Q: How does a nanobody grip a mostly helical surface crowded with glutamates? That is the problem posed by this site on a MafI family immunity protein from Pseudomonadota.

Target: MENEIQRTIISLIQRFRGRLADELLDDYQSTAEHGEWGVAFENLCEQLFEFDVFPSEQEFQNICELGESMKIDPQKWCFLAPPKS

Starting nanobody: QVQLQESGGGLEQAGDSLRLSCAASGLNFEDYPMGWFRQAPGKEREFVAYISPEGRITYYTNSVKGRFTISRDNAKNTVYLQMNSLKPEDTAVYYCARLPLLGDRDDEEDYDYWGQGTQVTVSS

The two are predicted to dock like this:
Amino acid sequence: MENEIQRTIISLIQRFRGRLADELLDDYQSTAEHGEWGVAFENLCEQLFEFDVFPSEQEFQNICELGESMKIDPQKWCFLAPPKS
Amino acid sequence: QVQLQESGGGLEQAGDSLRLSCAASGLNFEDYPMGWFRQAPGKEREFVAYISPEGRITYYTNSVKGRFTISRDNAKNTVYLQMNSLKPEDTAVYYCARLPLLGDRDDEEDYDYWGQGTQVTVSS
């Protein structure tokens, strides 16, 4: 259960390799590996927004599932929702 | 041990409404997305609806959009499927299932726990 959350956050972080700097993603991976799962998740979400990296629909579903499972305030991640045309 | 139990199935006429329930036991129900699938006679089991752990995101297969609503009550460890405007093609055994985080909502093989199903029959 705890290992599942940690593996899941790290998997999400790796999804964004090539779209955020490796230095940032390595830092978030290390943060998650030290048990700070919420911090890693929130940092990832803020940097996606800061650098205009827009998650796909599937990636946003993944972000939502993690945020909800960890009981993180939706305002920390819901701004990443894909725009509707 | 995760156990899922569907209930609420029955015989209905076209145009009627029916609500299915799925009670979960033995785990952190509120931490996982849930889905409904159905299997009509002679057909493969198909995805019907998905709901995220706290319900912010839902998805539906095209044939049920606007007629079916998935919801959940995490205090009762229960997921629901409200089925309105029933059609004969909705006749199937309906299954609820739990999806691990980051699983593919449309792929039944990604779901790790399943109920035994409840029969819904819709006559003309």

A: Carboxylates buried at an interface need polar partners to replace water, while the carbon stems beneath them offer room for packing. Every structure and outcome here is computed, not measured. Numbering is sequential along each chain, with no antibody scheme, and each trial alters the parent sequence, the best nanobody so far.

Q: I57 in the binder's CDR2 rests against target F60 and C64. What does I57L do?

A: Predicted binding is stronger, and the substitution is kept. Leucine retains both contacts and adds target Q61, while binder R105 gains a salt bridge to target E57. Branching farther from the backbone may fit this helix face better.

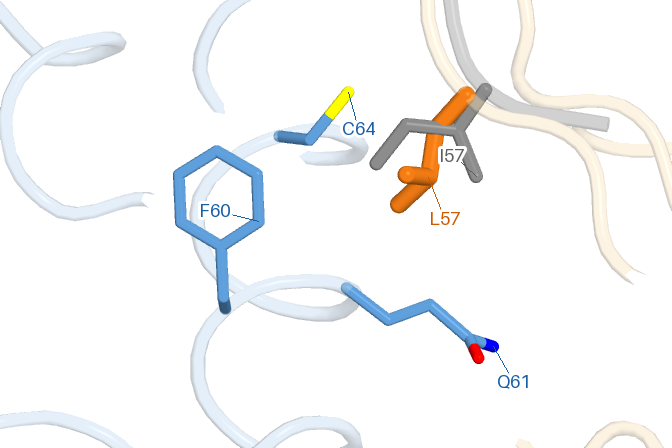
I57L beside target F60, Q61 and C64, with the old side chain gray, the new one orange and target residues blue. Dashes in these pictures mark polar contacts in a single prediction; the text follows the consensus of the predictions, so the two can differ.

Q: G103 in CDR3 only grazes target Q58, Q61 and E65. How does G103R fare?

A: It scores above the parent sequence and is carried forward. Arginine is just as peripheral, so contacts do not explain the gain, though positive charge may suit an acidic surface.

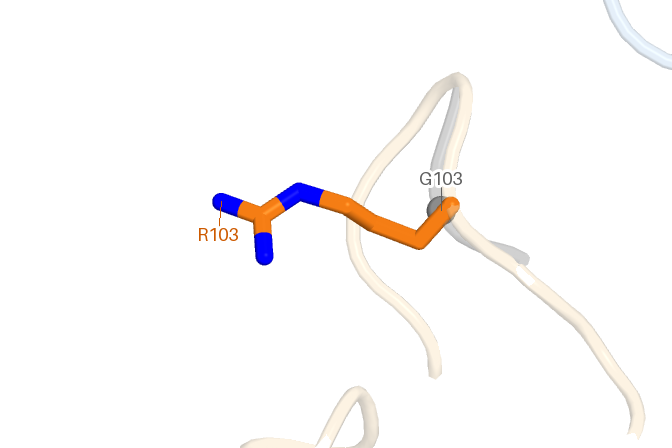
G103R, with no target residue near enough to draw.

Q: S52 in CDR2 hydrogen-bonds to target E68. What about S52P?

A: The modelled interaction gets far weaker, and no reliable pose emerges. Proline lacks the hydroxyl that serves the carboxylate, and may also distort the loop.

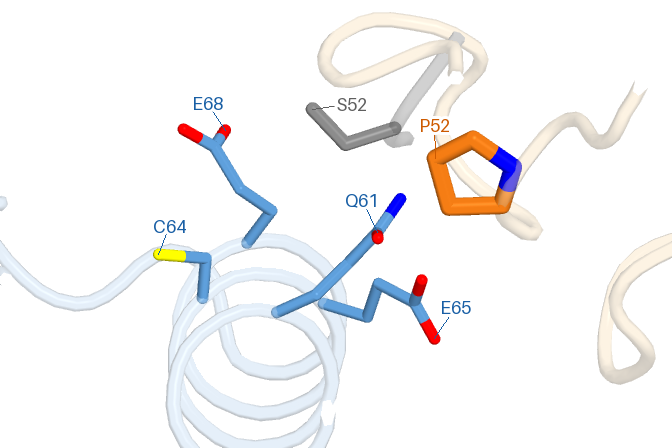
S52P with target Q61, C64, E65 and E68.

Q: Binder L57 now lies against target Q61 and C64. What happens with L57Y?

A: It is inferior by the score. Tyrosine hydrogen-bonds to target E57 and packs against E57, F60 and Q61, but leaves C64. The ring probably fits that spot less well than a compact aliphatic group.

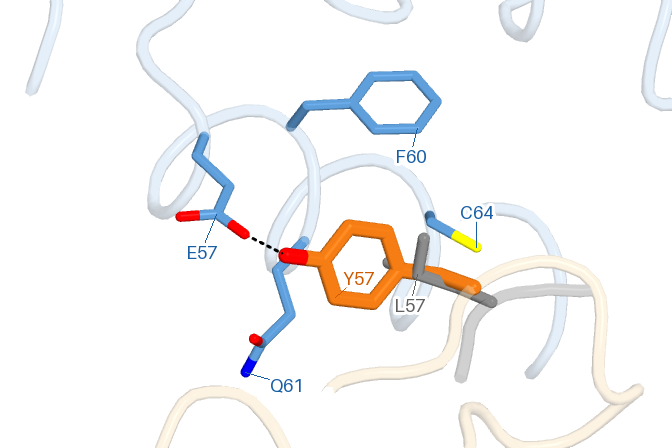
L57Y with target E57, F60, Q61 and C64.

Q: L99 in CDR3 just brushes target Q61 and E65. And L99K?

A: Predicted binding is about the same, so leucine stays. Lysine forms a salt bridge with E65, but the cost of shedding water may cancel the benefit.

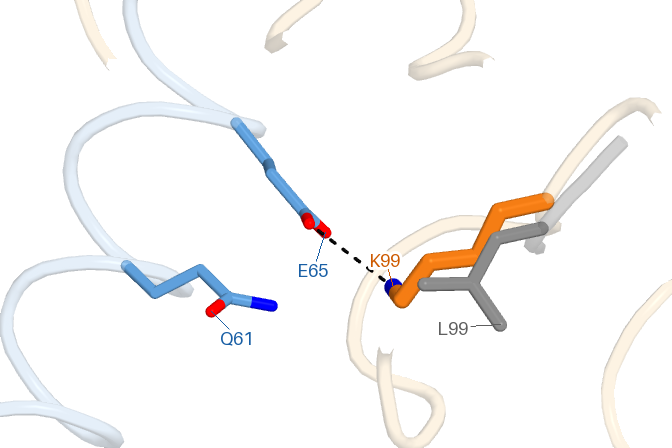
L99K with target Q61 and E65.

Q: L102 in CDR3 packs against target T8, N62 and L66, and its backbone hydrogen-bonds to E65. What comes of L102N?

A: This variant is expected to be a stronger binder and becomes the parent sequence. Asparagine gives up L66 but keeps the rest, adding hydrogen bonds to E65 and the backbone of N62. Its amide seems to satisfy polar groups that leucine only covers. Binder L101 also gains packing and a backbone hydrogen bond with target E4, although binder R103 now sits near the like charge of target R7.

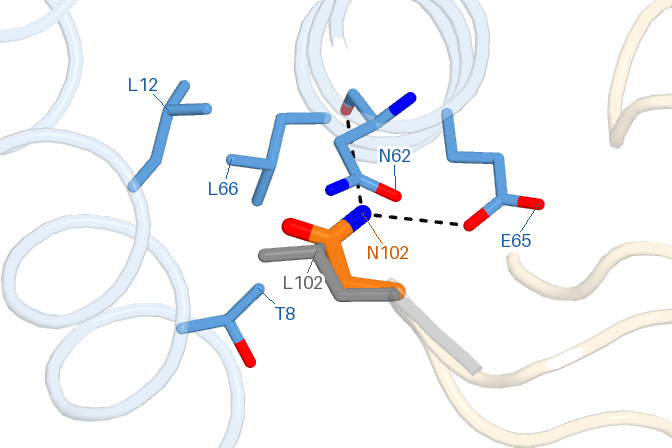
L102N with target T8, L12, N62, E65 and L66.

Q: P53 in CDR2 sits against target E65 and E68. How does P53I compare?

A: It scores below the parent sequence. Isoleucine adds contact with S69 and a backbone hydrogen bond to E68, and binder R103 gains backbone hydrogen bonds with target Q58 and Q61. But in CDR1, D31 loses its bonds to target S69 and K71, and Y32 its packing on E4. Proline may help both loops sit properly at once.

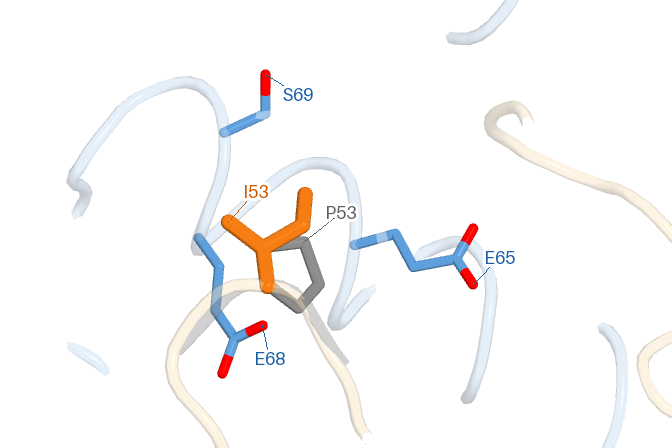
P53I with target E65, E68 and S69.

Q: Binder L101 packs against target E4, E65 and S69, with that backbone bond to E4. What does L101N do?

A: Predicted binding is much weaker, and the nanobody has no trustworthy placement. Unlike its neighbor, this position appears to need a nonpolar side chain of leucine's size.

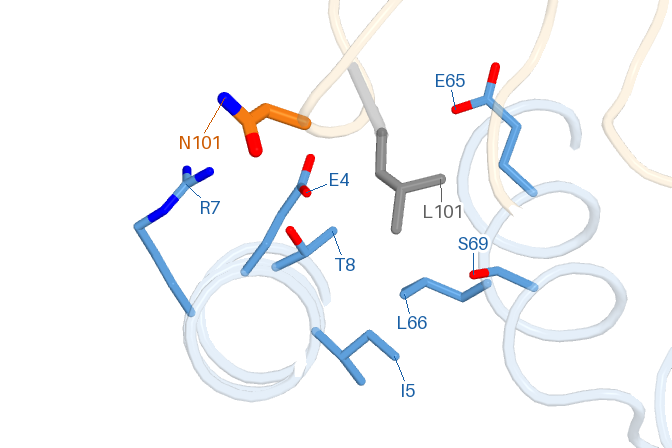
L101N laid onto the parent's pose, with target E4, I5, R7, T8, E65, L66 and S69.

Q: Back at binder P53, against target E65 and E68, what about P53S?

A: It is far inferior by the score. Serine hydrogen-bonds to E68 through side chain and backbone, yet the packing on E65 goes, along with the same CDR1 contacts lost with isoleucine. That again suggests the rigid ring matters more than added bonds.

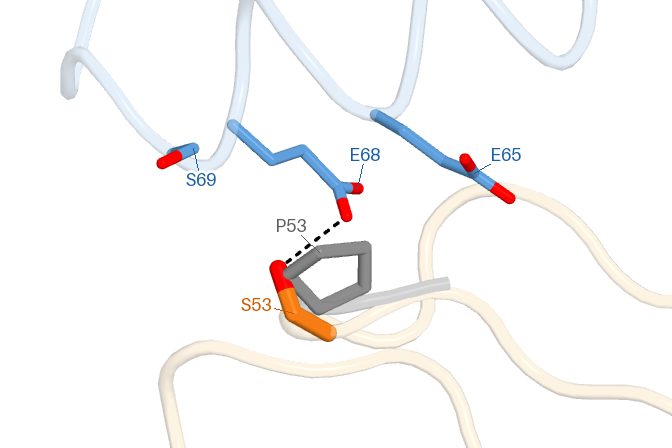
P53S with target E65, E68 and S69.

Q: E30 in CDR1 hardly reaches target K71. How does E30D fare?

A: It scores level with the parent sequence and is not kept. Aspartate makes a salt bridge and a backbone hydrogen bond with K71, but at the rim, water probably competes for both.

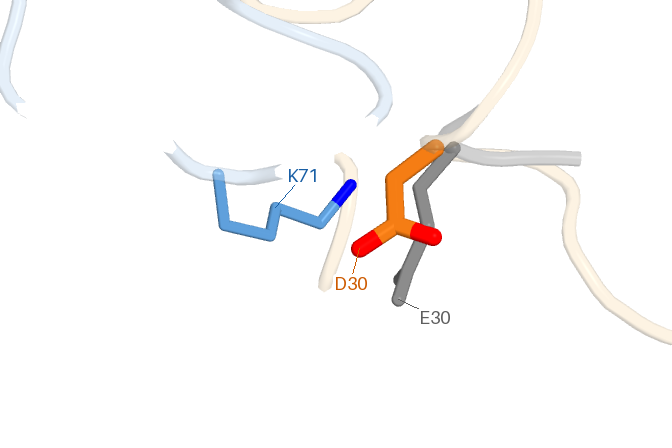
E30D with target K71.

Q: E54 in CDR2 leans on target E68 and bonds to it through the backbone. What follows from E54K?

A: The variant is expected to be a much weaker binder. The nanobody docks differently, with lysine packing against target E50 and making a backbone hydrogen bond there. Reversing a charge on so acidic a target may favor a competing pose.

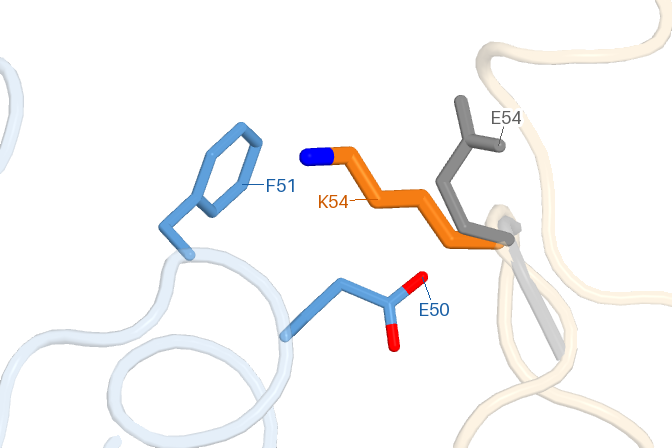
E54K with target E50 and F51, the parent laid onto the variant's pose.

Q: Binder L101 nestles among target E4, E65 and S69. What about L101F?

A: The modelled interaction gets weaker. Phenylalanine keeps those contacts and adds target M1 and T8, but binder N102 loses its T8 packing and its side-chain bonds to N62 and E65. The larger ring seems to crowd its neighbor.

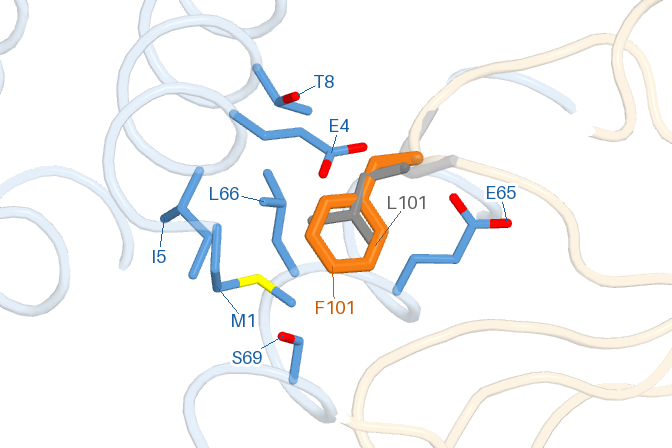
L101F with target M1, E4, I5, T8, E65, L66 and S69.

Q: Binder N102 touches target T8 and hydrogen-bonds to N62 and E65. What does N102V do?

A: It scores far below the parent sequence. Valine packs against T8, N62 and L66 and retains the backbone bond to E65, much as leucine does, but cannot make the amide's bonds. Binder L101 also loses its packing on target E4. Both comparisons point to the amide's value.

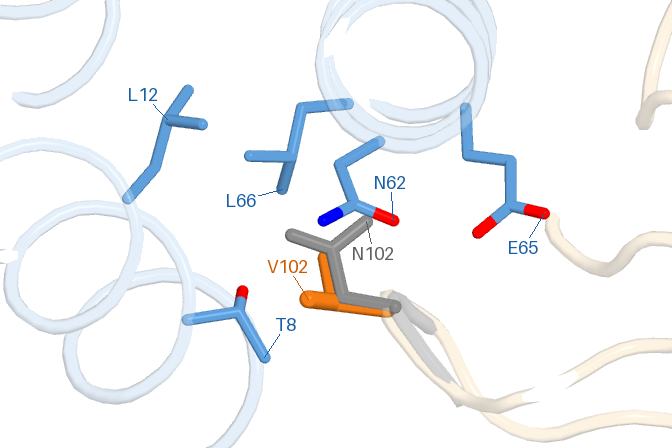
N102V with target T8, L12, N62, E65 and L66.

Q: G55 in CDR2 makes only glancing contact with target E68. And G55H?

A: Predicted binding is weaker. Histidine likewise only skims E68, so the contacts offer no explanation. The turn may need backbone angles that glycine adopts most easily.

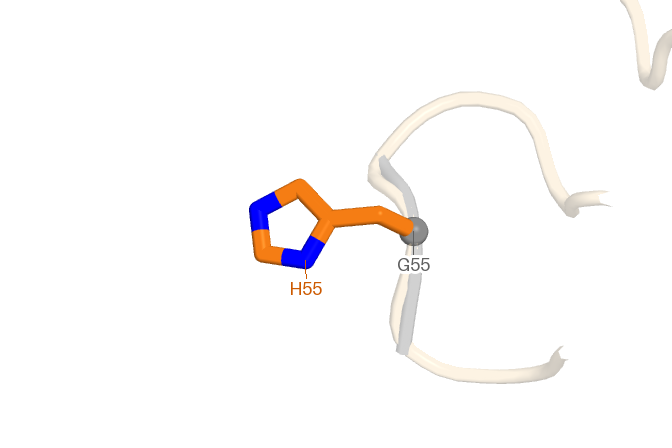
G55H, with no target residue close enough to show.

Q: Binder E54 has its packing and backbone bond with target E68. How does E54Y compare?

A: It is inferior by the score. Tyrosine preserves both interactions, leaving the cause unclear. Neither replacement improves on glutamate, despite the acidic neighbor.

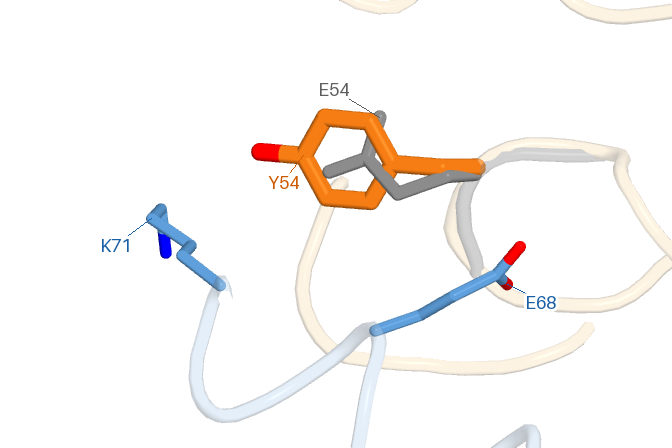
E54Y with target E68 and K71.

Q: Binder L57 covers target Q61 and C64. What happens with L57P?

A: The modelled interaction gets much weaker, with no dependable pose. Proline has less reach and no backbone NH, so it may both forfeit the packing and disturb the strand.

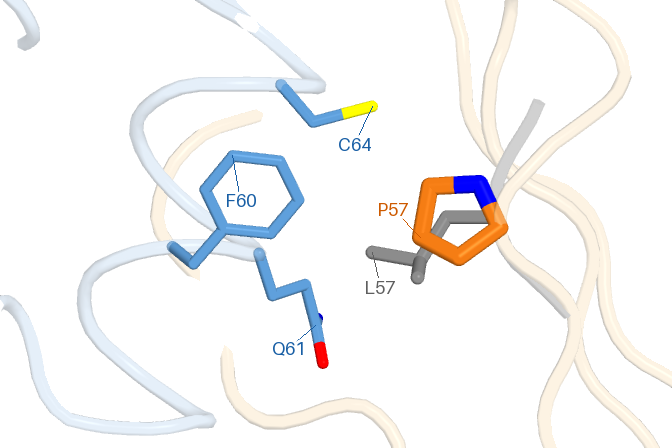
L57P laid onto the parent's pose, with target F60, Q61 and C64.

Q: Which design comes out best overall?

A: The one carrying I57L, G103R and L102N. It scores far above the starting nanobody, and its interface is predicted with confidence.

Final nanobody: QVQLQESGGGLEQAGDSLRLSCAASGLNFEDYPMGWFRQAPGKEREFVAYISPEGRLTYYTNSVKGRFTISRDNAKNTVYLQMNSLKPEDTAVYYCARLPLNRDRDDEEDYDYWGQGTQVTVSS

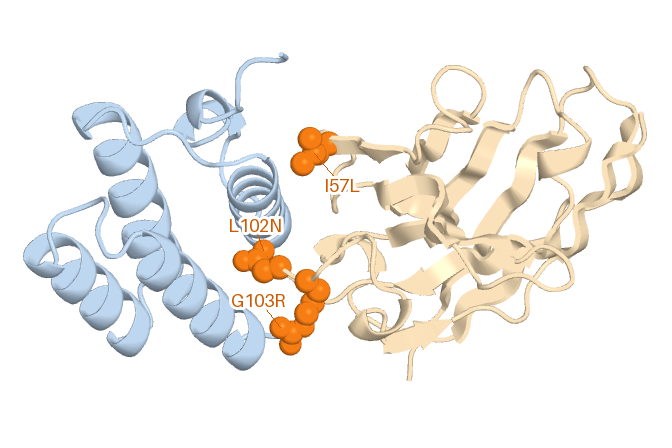
The final complex, with the target pale blue, the binder pale orange and side chains that differ from the start as orange spheres.

Q: What does this target want from a binder?

A: The predictions favor a close fit along the helix bearing target Q61, C64, E65 and E68. In CDR2, that means a hydroxyl at S52 for target E68, proline at 53, glutamate at 54, glycine at 55 and a medium aliphatic side chain, preferably leucine, at 57. In CDR3, they favor leucine at 101 for packing, an amide at 102 for target N62 and E65, and, for less clear reasons, arginine at 103.

Binder D31, Y32, Y50, R56 and R105 also hold the modelled interface, reaching target K71, E4, E65, W77 and E57 respectively, though no trial varies them.

The predictions disfavor proline at binder positions 52 and 57, aromatic rings at 54, 55, 57 and 101, lysine at 54, asparagine at 101 and a nonpolar side chain at 102. New salt bridges from 30 or 99 bring no evident gain, and extra contacts tend not to pay when they displace existing ones.